User: The target is a phage tail protein, possibly a single domain of it: MAQSTILAAGVTAATSTDIDINNSQTVNVGIFGADGARLPRNVSFLIVMDTPDAPIPIAQIGLMSPVINLSGPGTFRVIRPAYTGAAFGVFLDGHG

The starting binder is a nanobody: QVQLVESGGGSVQAGGSLRLSCAASGNISSFNAVGWFRQAPGKEREGVAALIVFGGKTYYADSVKGRFTVSLDNAKNTVYLQMNSLKPEDTALYYCAARSSVLVSPRLRPSRYDYWGQGTQVTVSA

Backbone model:
């Protein structure tokens, strides 16, 4: 499956579209930006998972960990903080 | 190969109720999402209701919230759409659809769904 953009590149605080993953499915979730650009070391995008109560953070992506493997089951989304620097977005790869 | 077959359509007066059924040939619990879509003559296909198989959370178009209920019976391998308080505007060909892989929102967008039934007609008279 091809890569999908779930959060457009930017520097403003934003939340990605939801990602619904069923049992035994996995995807890669990562940041992308212009060639040669680097996310500042102190900036991380937070990955949250829905619970019966409030969503909880389960992982982060950034300069040191630009892509992670995300396994279901669950509903997830990525939260970008506001920051200054090169614009970065979030992609999703490995549909099923 | 998965096949989806809708049934339960028909004619009803405004204010009435119908229950649509969607029988699947494959194991429906292995899908990420199942949904109901509709298309009136001369209009584009639109999402009506979706159910995320893990956890059972449901999503509805604003035009049907409070009136329609989507549900899944794993034992019968069947998805239902209970339609109450029907209006003439609900007249359309109704399709069952399923998503086999990871679902990225919007959950009611037809292009997100891989498998489709052939549809069942619902006609609501004033």
């Amino acid at each position: 499956m091809a890569q999908s953009t779930i959060l457009a590149a930017g520097v403003t605080a934003a939340t990605s579209t939801d990602i619904d993953i069923n049992n035994s499915q996995t995807v890669n979730v990562g940041i992308f930006g212009a060639d040669g650009a680097r996310l500042p070391r102190n900036v991380s995008f937070l990955i949250v998972m829905d619970t019966p109560d409030a969503p909880i953070p389960i992982a982060q992506i950034g300069l040191m960990s630009p892509v992670i493997n995300l396994s279901g089951p669950g509903t997830f989304r990525v939260i970008r903080p506001a920051y200054t620097g090169a614009a970065f977005g979030v992609f999703l790869d490995g549909h099923g | 190969q998965v096949q989806l077959v809708e049934s339960g359509g028909g004619s009803v007066q405004a204010g009435g109720s119908l229950r649509l059924s969607c029988a699947a040939s494959g194991n429906i619990s292995s899908f990420n999402a199942v949904g109901w879509f509709r298309q009136a003559p001369g209009k584009e296909r639109e999402g009506v209701a979706a159910l995320i198989v893990f956890g059972g959370k449901t999503y509805y178009a604003d035009s049907v919230k409070g009136r329609f209920t989507v549900s899944l019976d794993n034992a019968k391998n069947t998805v239902y759409l209970q339609m109450n308080s029907l209006k003439p505007e609900d007249t359309a060909l109704y399709y069952c659809a399923a998503r086999s892989s990871v679902l990225v929102s919007p959950r009611l967008r037809p292009s997100r769904y891989d498998y489709w039934g052939q549809g069942t007609q619902v006609t609501v008279s004033a």

Where does it sit?

Model: Its CDR3 runs along target D18 to I21, pairing backbone with backbone and reaching I6, Q25 and V27. CDR1 meets target D20, N22 and Q25, while CDR2 meets D20 and P73. Numbering is sequential along each chain, not an antibody scheme. All structures and binding outcomes here are computed, not measured.

User: Call the best binder so far the parent. What does V53->I do in CDR2, where valine grazes target N22?

Model: The variant ties with the parent by the score and is not kept. Isoleucine also only grazes N22, so its extra carbon seems to add little.

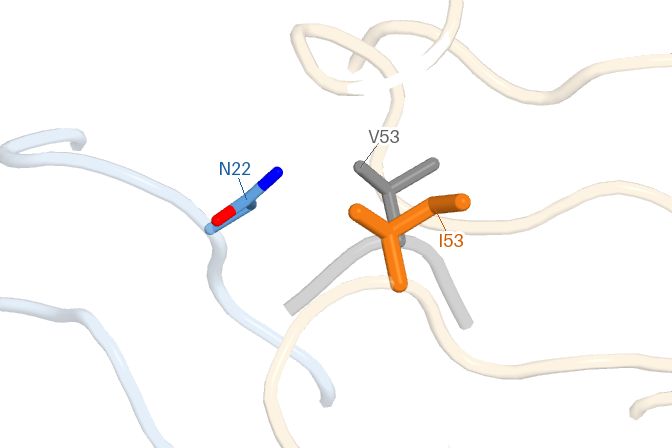
V53->I beside target N22, with the old side chain gray, the new one orange and target residues blue. These views use one predicted model apiece and draw its polar contacts as dashes; only those that persist from model to model count as bonds in the text.

User: And V104->N in CDR3? That valine rests against target I6.

Model: It is far inferior by the score, with no reliable placement on the target. A polar amide probably sheds water without compensation against this hydrophobic patch.

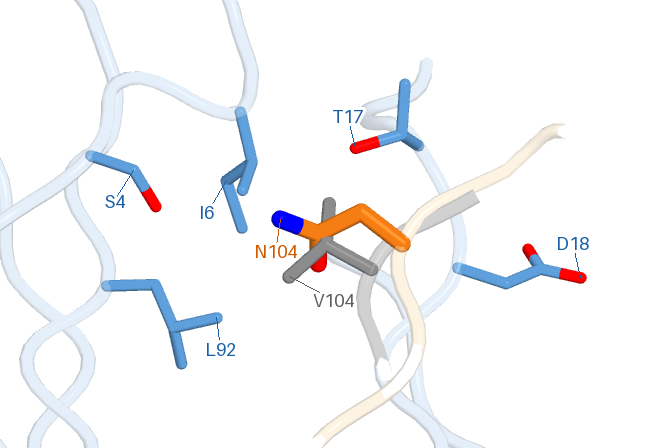
V104->N near target I6, T17 and L92.

User: What about F54->D with S105->N? F54 lies on target P73, and S105 pairs backbones with target D18.

Model: By the score this is far inferior, and its position is uncertain. Losing the ring against proline could hurt, as could enlarging the serine; the two aren't separated.

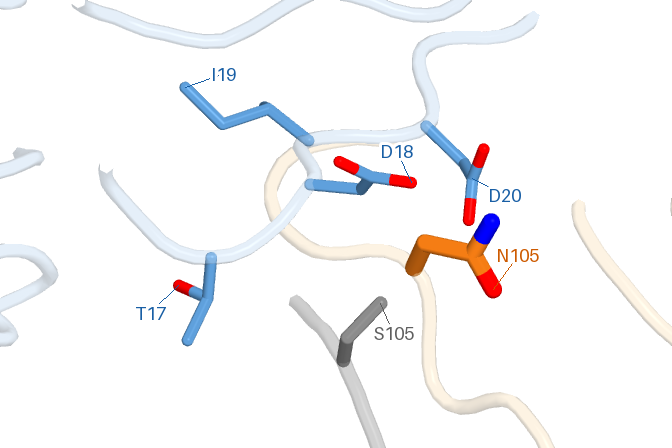
S105->N overlaid on the parent's pose, near target T17 to D20.

User: Take S30->T, F54->V and R107->K. S30 brushes target N22, F54 covers P73, and R107 forms salt bridges with target D18 and D20.

Model: The result is far inferior by the score and has no dependable pose. Lysine keeps the charge but may span two aspartates less well than arginine's forked tip. The other mutations could matter as much.

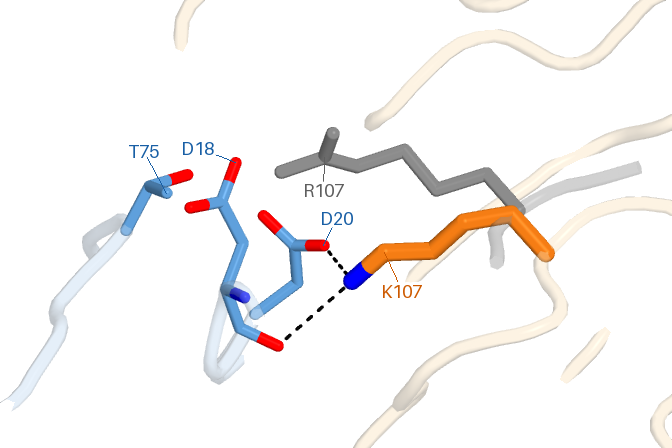
R107->K near target D18 and D20.

User: How do F31->T, V102->Q and R107->K fare? F31 makes a backbone hydrogen bond to target N22, V102 touches target I21 and V27, and R107 bridges the aspartates.

Model: They leave the binder far inferior by the score, with no convincing placement. Glutamine may be too polar for its hydrophobic neighbours, though R107->K is again a suspect.

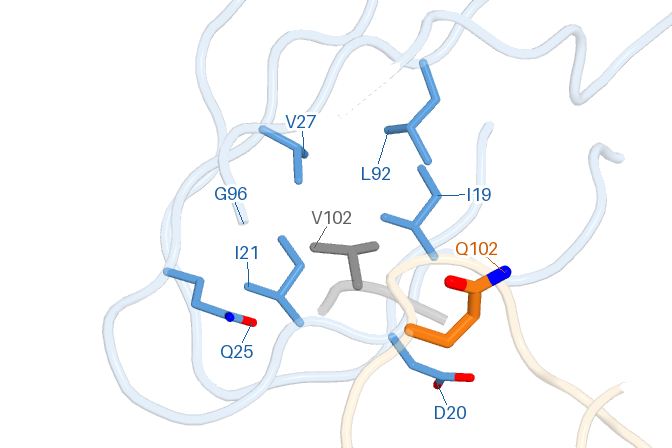
V102->Q near target I21, Q25 and V27.

User: What if V102->P alone changes that contact with target I21 and V27?

Model: That variant is superior by the score and becomes the parent. Proline keeps both contacts and adds target Q25 and H95, although binder N32 stops packing against target D20. The compact ring probably suits this surface and may stiffen CDR3.

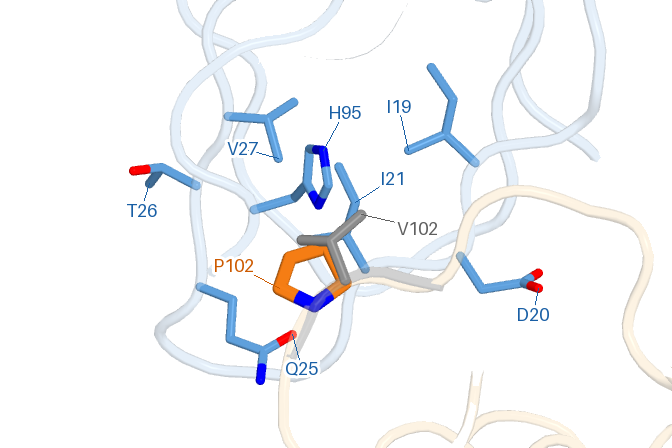
V102->P among target I21, Q25, V27 and H95.

User: What of G55->N and G56->D, two CDR2 glycines without lasting target contact?

Model: Superior by the score, the pair is carried forward. N55 just brushes target T75, D56 has no steady partner, and binder N32 regains its packing on target D20. These contacts hardly explain the gain; a less flexible loop might.

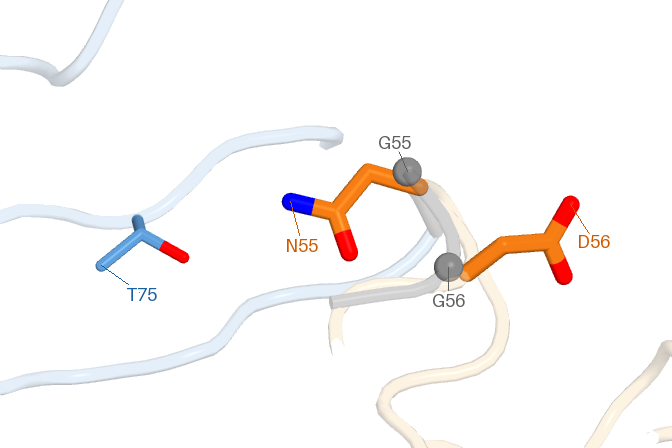
G55->N and G56->D near target T75.

User: Consider S100->I, S101->L and V104->L. S100 makes a backbone hydrogen bond to target Q25, S101 touches target G96, and V104 touches I6.

Model: This variant is superior by the score and takes over as parent. I100 keeps the bond, L101 lies against target H95, and L104 reaches target I19 as well as I6. Binder S105 also gains a hydrogen bond to the backbone of target D18. More buried hydrophobic surface is a likely reason, though no single mutation can be credited.

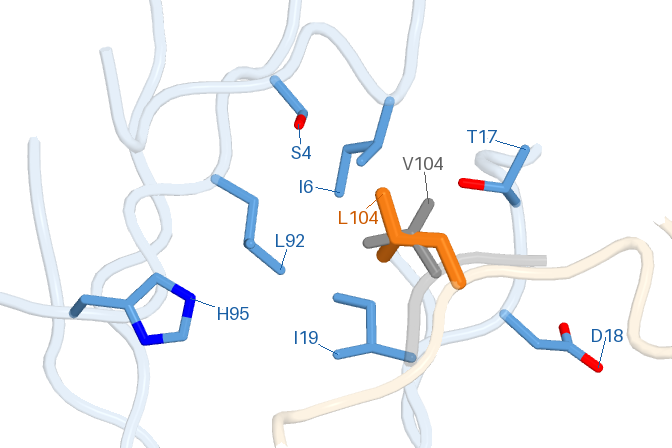
V104->L near target I6, I19 and L92.

User: And I52->K with S105->Q? I52 leans on target D20, while S105 packs and hydrogen-bonds against D18.

Model: The score puts it far inferior to the parent, with no trustworthy pose. Lysine might seem to suit aspartate, but either longer side chain could crowd the paired strands.

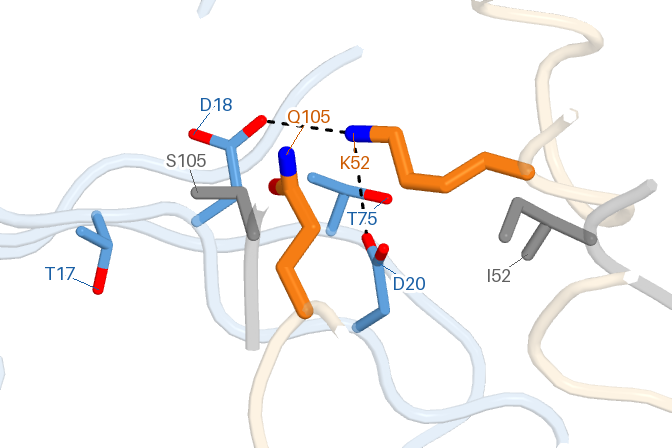
S105->Q and I52->K near target D18 and D20.

User: What happens with I52->E, V53->K and I100->V? The old residues respectively touch target D20, graze N22 and bond through the backbone to Q25.

Model: It is far inferior by the score and cannot be placed with confidence. Glutamate may repel target D20, but its effect isn't isolated.

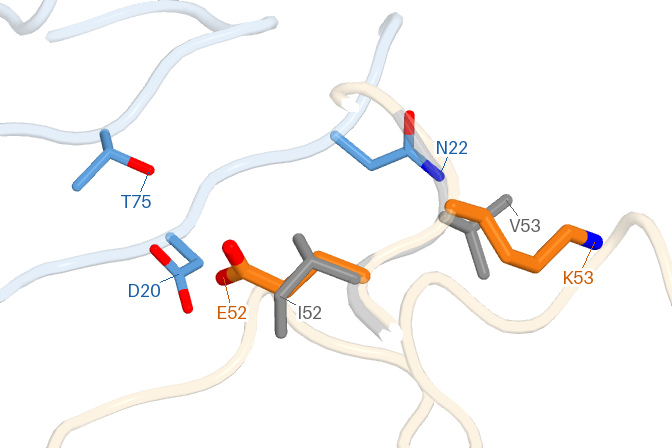
I52->E and V53->K overlaid on the parent's pose, near target D20 and N22.

User: How about I52->V with P102->D? I52 contacts target D20, and P102 now rests on target Q25 and V27.

Model: This pair comes out far inferior by the score, its pose unresolved. Aspartate is the likelier cause, since it replaces the ring with a charge beside hydrophobic V27.

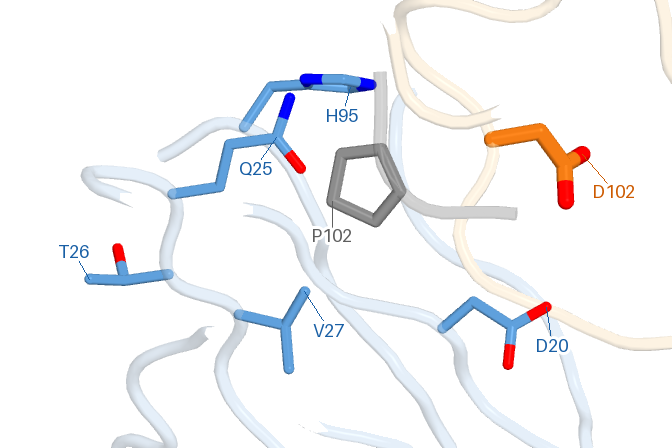
P102->D overlaid on the parent's pose, near target Q25 and V27.

User: And S30->D with I52->T? S30 skims target N22 and Q25, and I52 sits against D20.

Model: The score is about level, so the parent stays. D30 skims the same residues, and T52 only brushes target D20. Close packing from position 52 thus seems dispensable.

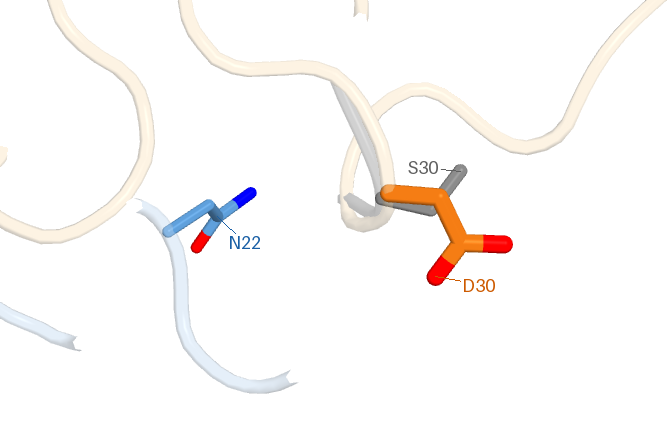
S30->D beside target N22.

User: What do I100->N and S105->K do, given I100's backbone bond to target Q25 and S105's bonds to D18?

Model: They make a far inferior variant by the score, without a credible pose. Lysine could complement target D18 in charge, but may be too long here; losing isoleucine could also contribute.

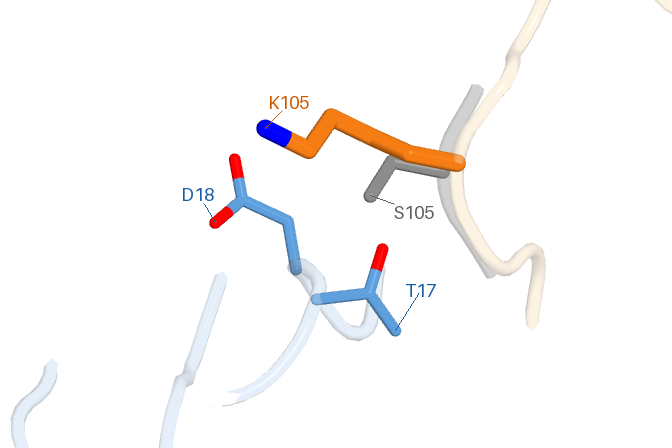
S105->K near target T17 and D18.

User: Take N32->D, I52->F and L103->Y. All three old residues meet target D20, L103 by backbone pairing, and N32 also hydrogen-bonds to Q25.

Model: By the score it is far inferior, and no placement is reliable. D32 would bring negative charge toward target D20 and cannot donate asparagine's side-chain hydrogen bonds. The new rings might also crowd the site.

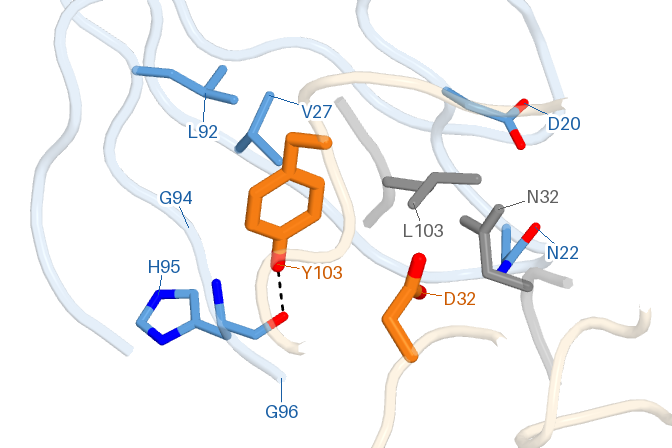
L103->Y and N32->D near target D20, N22 and H95.

User: What about N32->L alone, where asparagine bonds to target D20's backbone and to Q25?

Model: It roughly matches the parent by the score and is not adopted. Leucine packs against target D20 and N22 instead. The backbone bond to N22 now comes from binder S30 rather than S29 and F31, and I52 loses its packing on D20. Leucine's packing apparently offsets the lost hydrogen bonds.

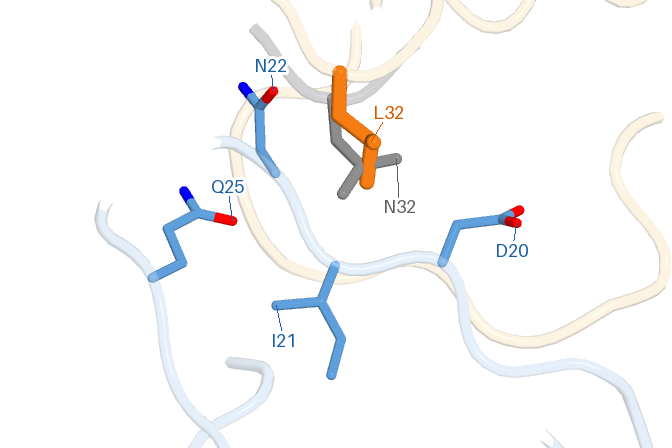
N32->L among target D20, N22 and Q25.

User: And N32->Y, I52->A and R107->S? All three old residues contact target D20; N32 also reaches Q25, and R107 D18.

Model: This combination is far inferior by the score, with its placement in doubt. Serine cannot form the salt bridges, a plausible cause, though tyrosine's bulk or the shortened residue 52 may contribute.

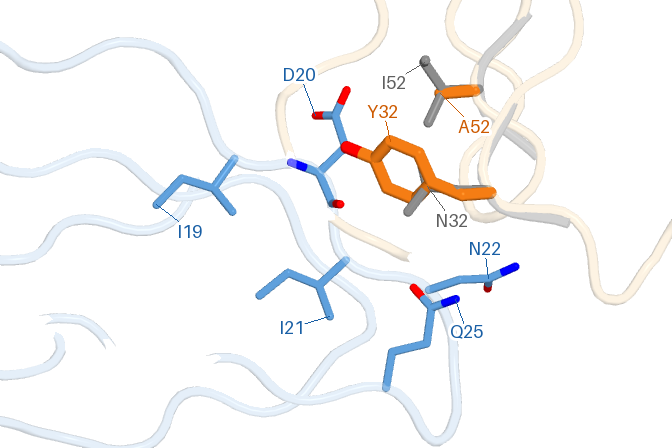
N32->Y and I52->A overlaid on the parent's pose, near target D20, N22 and Q25.

User: How do L101->V, L103->F and S105->A fare? L101 touches target H95, while L103 and S105 pair with target D20 and D18.

Model: The variant is inferior by the score, so the parent stands. V101 touches target G96 instead of H95, F103 keeps its pairing and packs on D20, and A105 keeps its pairing and adds a backbone bond to target T17. Binder F54 gains target T75, and L104 gains T17. These additions may not repay the loss of the H95 contact and of serine's extra bond to D18.

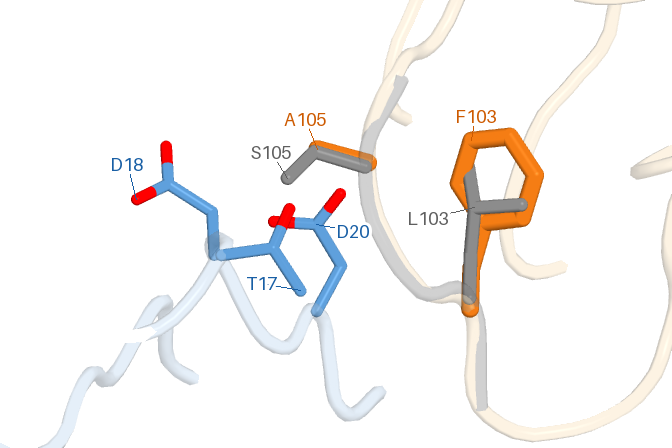
S105->A and L103->F near target T17, D18 and D20.

User: Which design is best overall?

Model: The one carrying G55->N, G56->D, S100->I, S101->L, V102->P and V104->L. It is far superior to the start by the score, with moderate confidence in its predicted interface.

Its sequence is: QVQLVESGGGSVQAGGSLRLSCAASGNISSFNAVGWFRQAPGKEREGVAALIVFNDKTYYADSVKGRFTVSLDNAKNTVYLQMNSLKPEDTALYYCAARILPLLSPRLRPSRYDYWGQGTQVTVSA

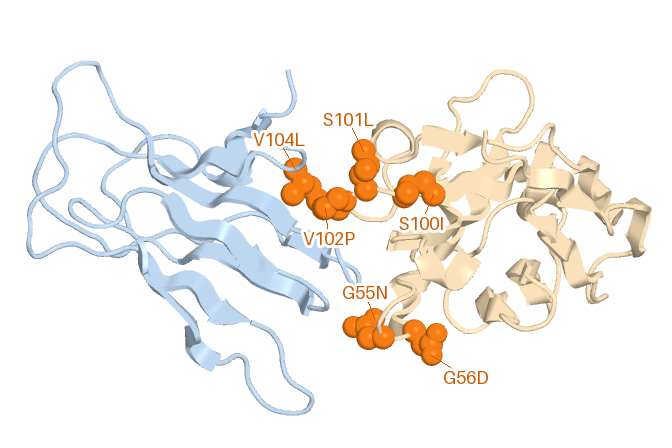
The whole final complex, target pale blue and binder pale orange, with side chains that differ from the start as orange spheres.

User: What does this target want from a binder?

Model: The predictions favor a CDR3 that pairs backbones with target D18 and D20 through binder positions 105 and 103, with hydrophobic side chains alongside. That means proline at 102 against target Q25 and V27, leucine at 104 against I6 and I19, and possibly I100 and L101. They also favor serine at 105, arginine at 107 for the two aspartates, and phenylalanine at 54 over target P73, although these were only changed alongside other positions. Binder N55 and D56 help as a pair, for unclear reasons.

There is latitude at binder positions 30 and 53, 32 accepts asparagine or leucine, and 52 isoleucine or threonine. The clearest thing to avoid is asparagine at 104. On evidence from combined mutations, the predictions also disfavor polar side chains at 102, larger ones at 105, and acidic ones at 32 or 52, facing target D20.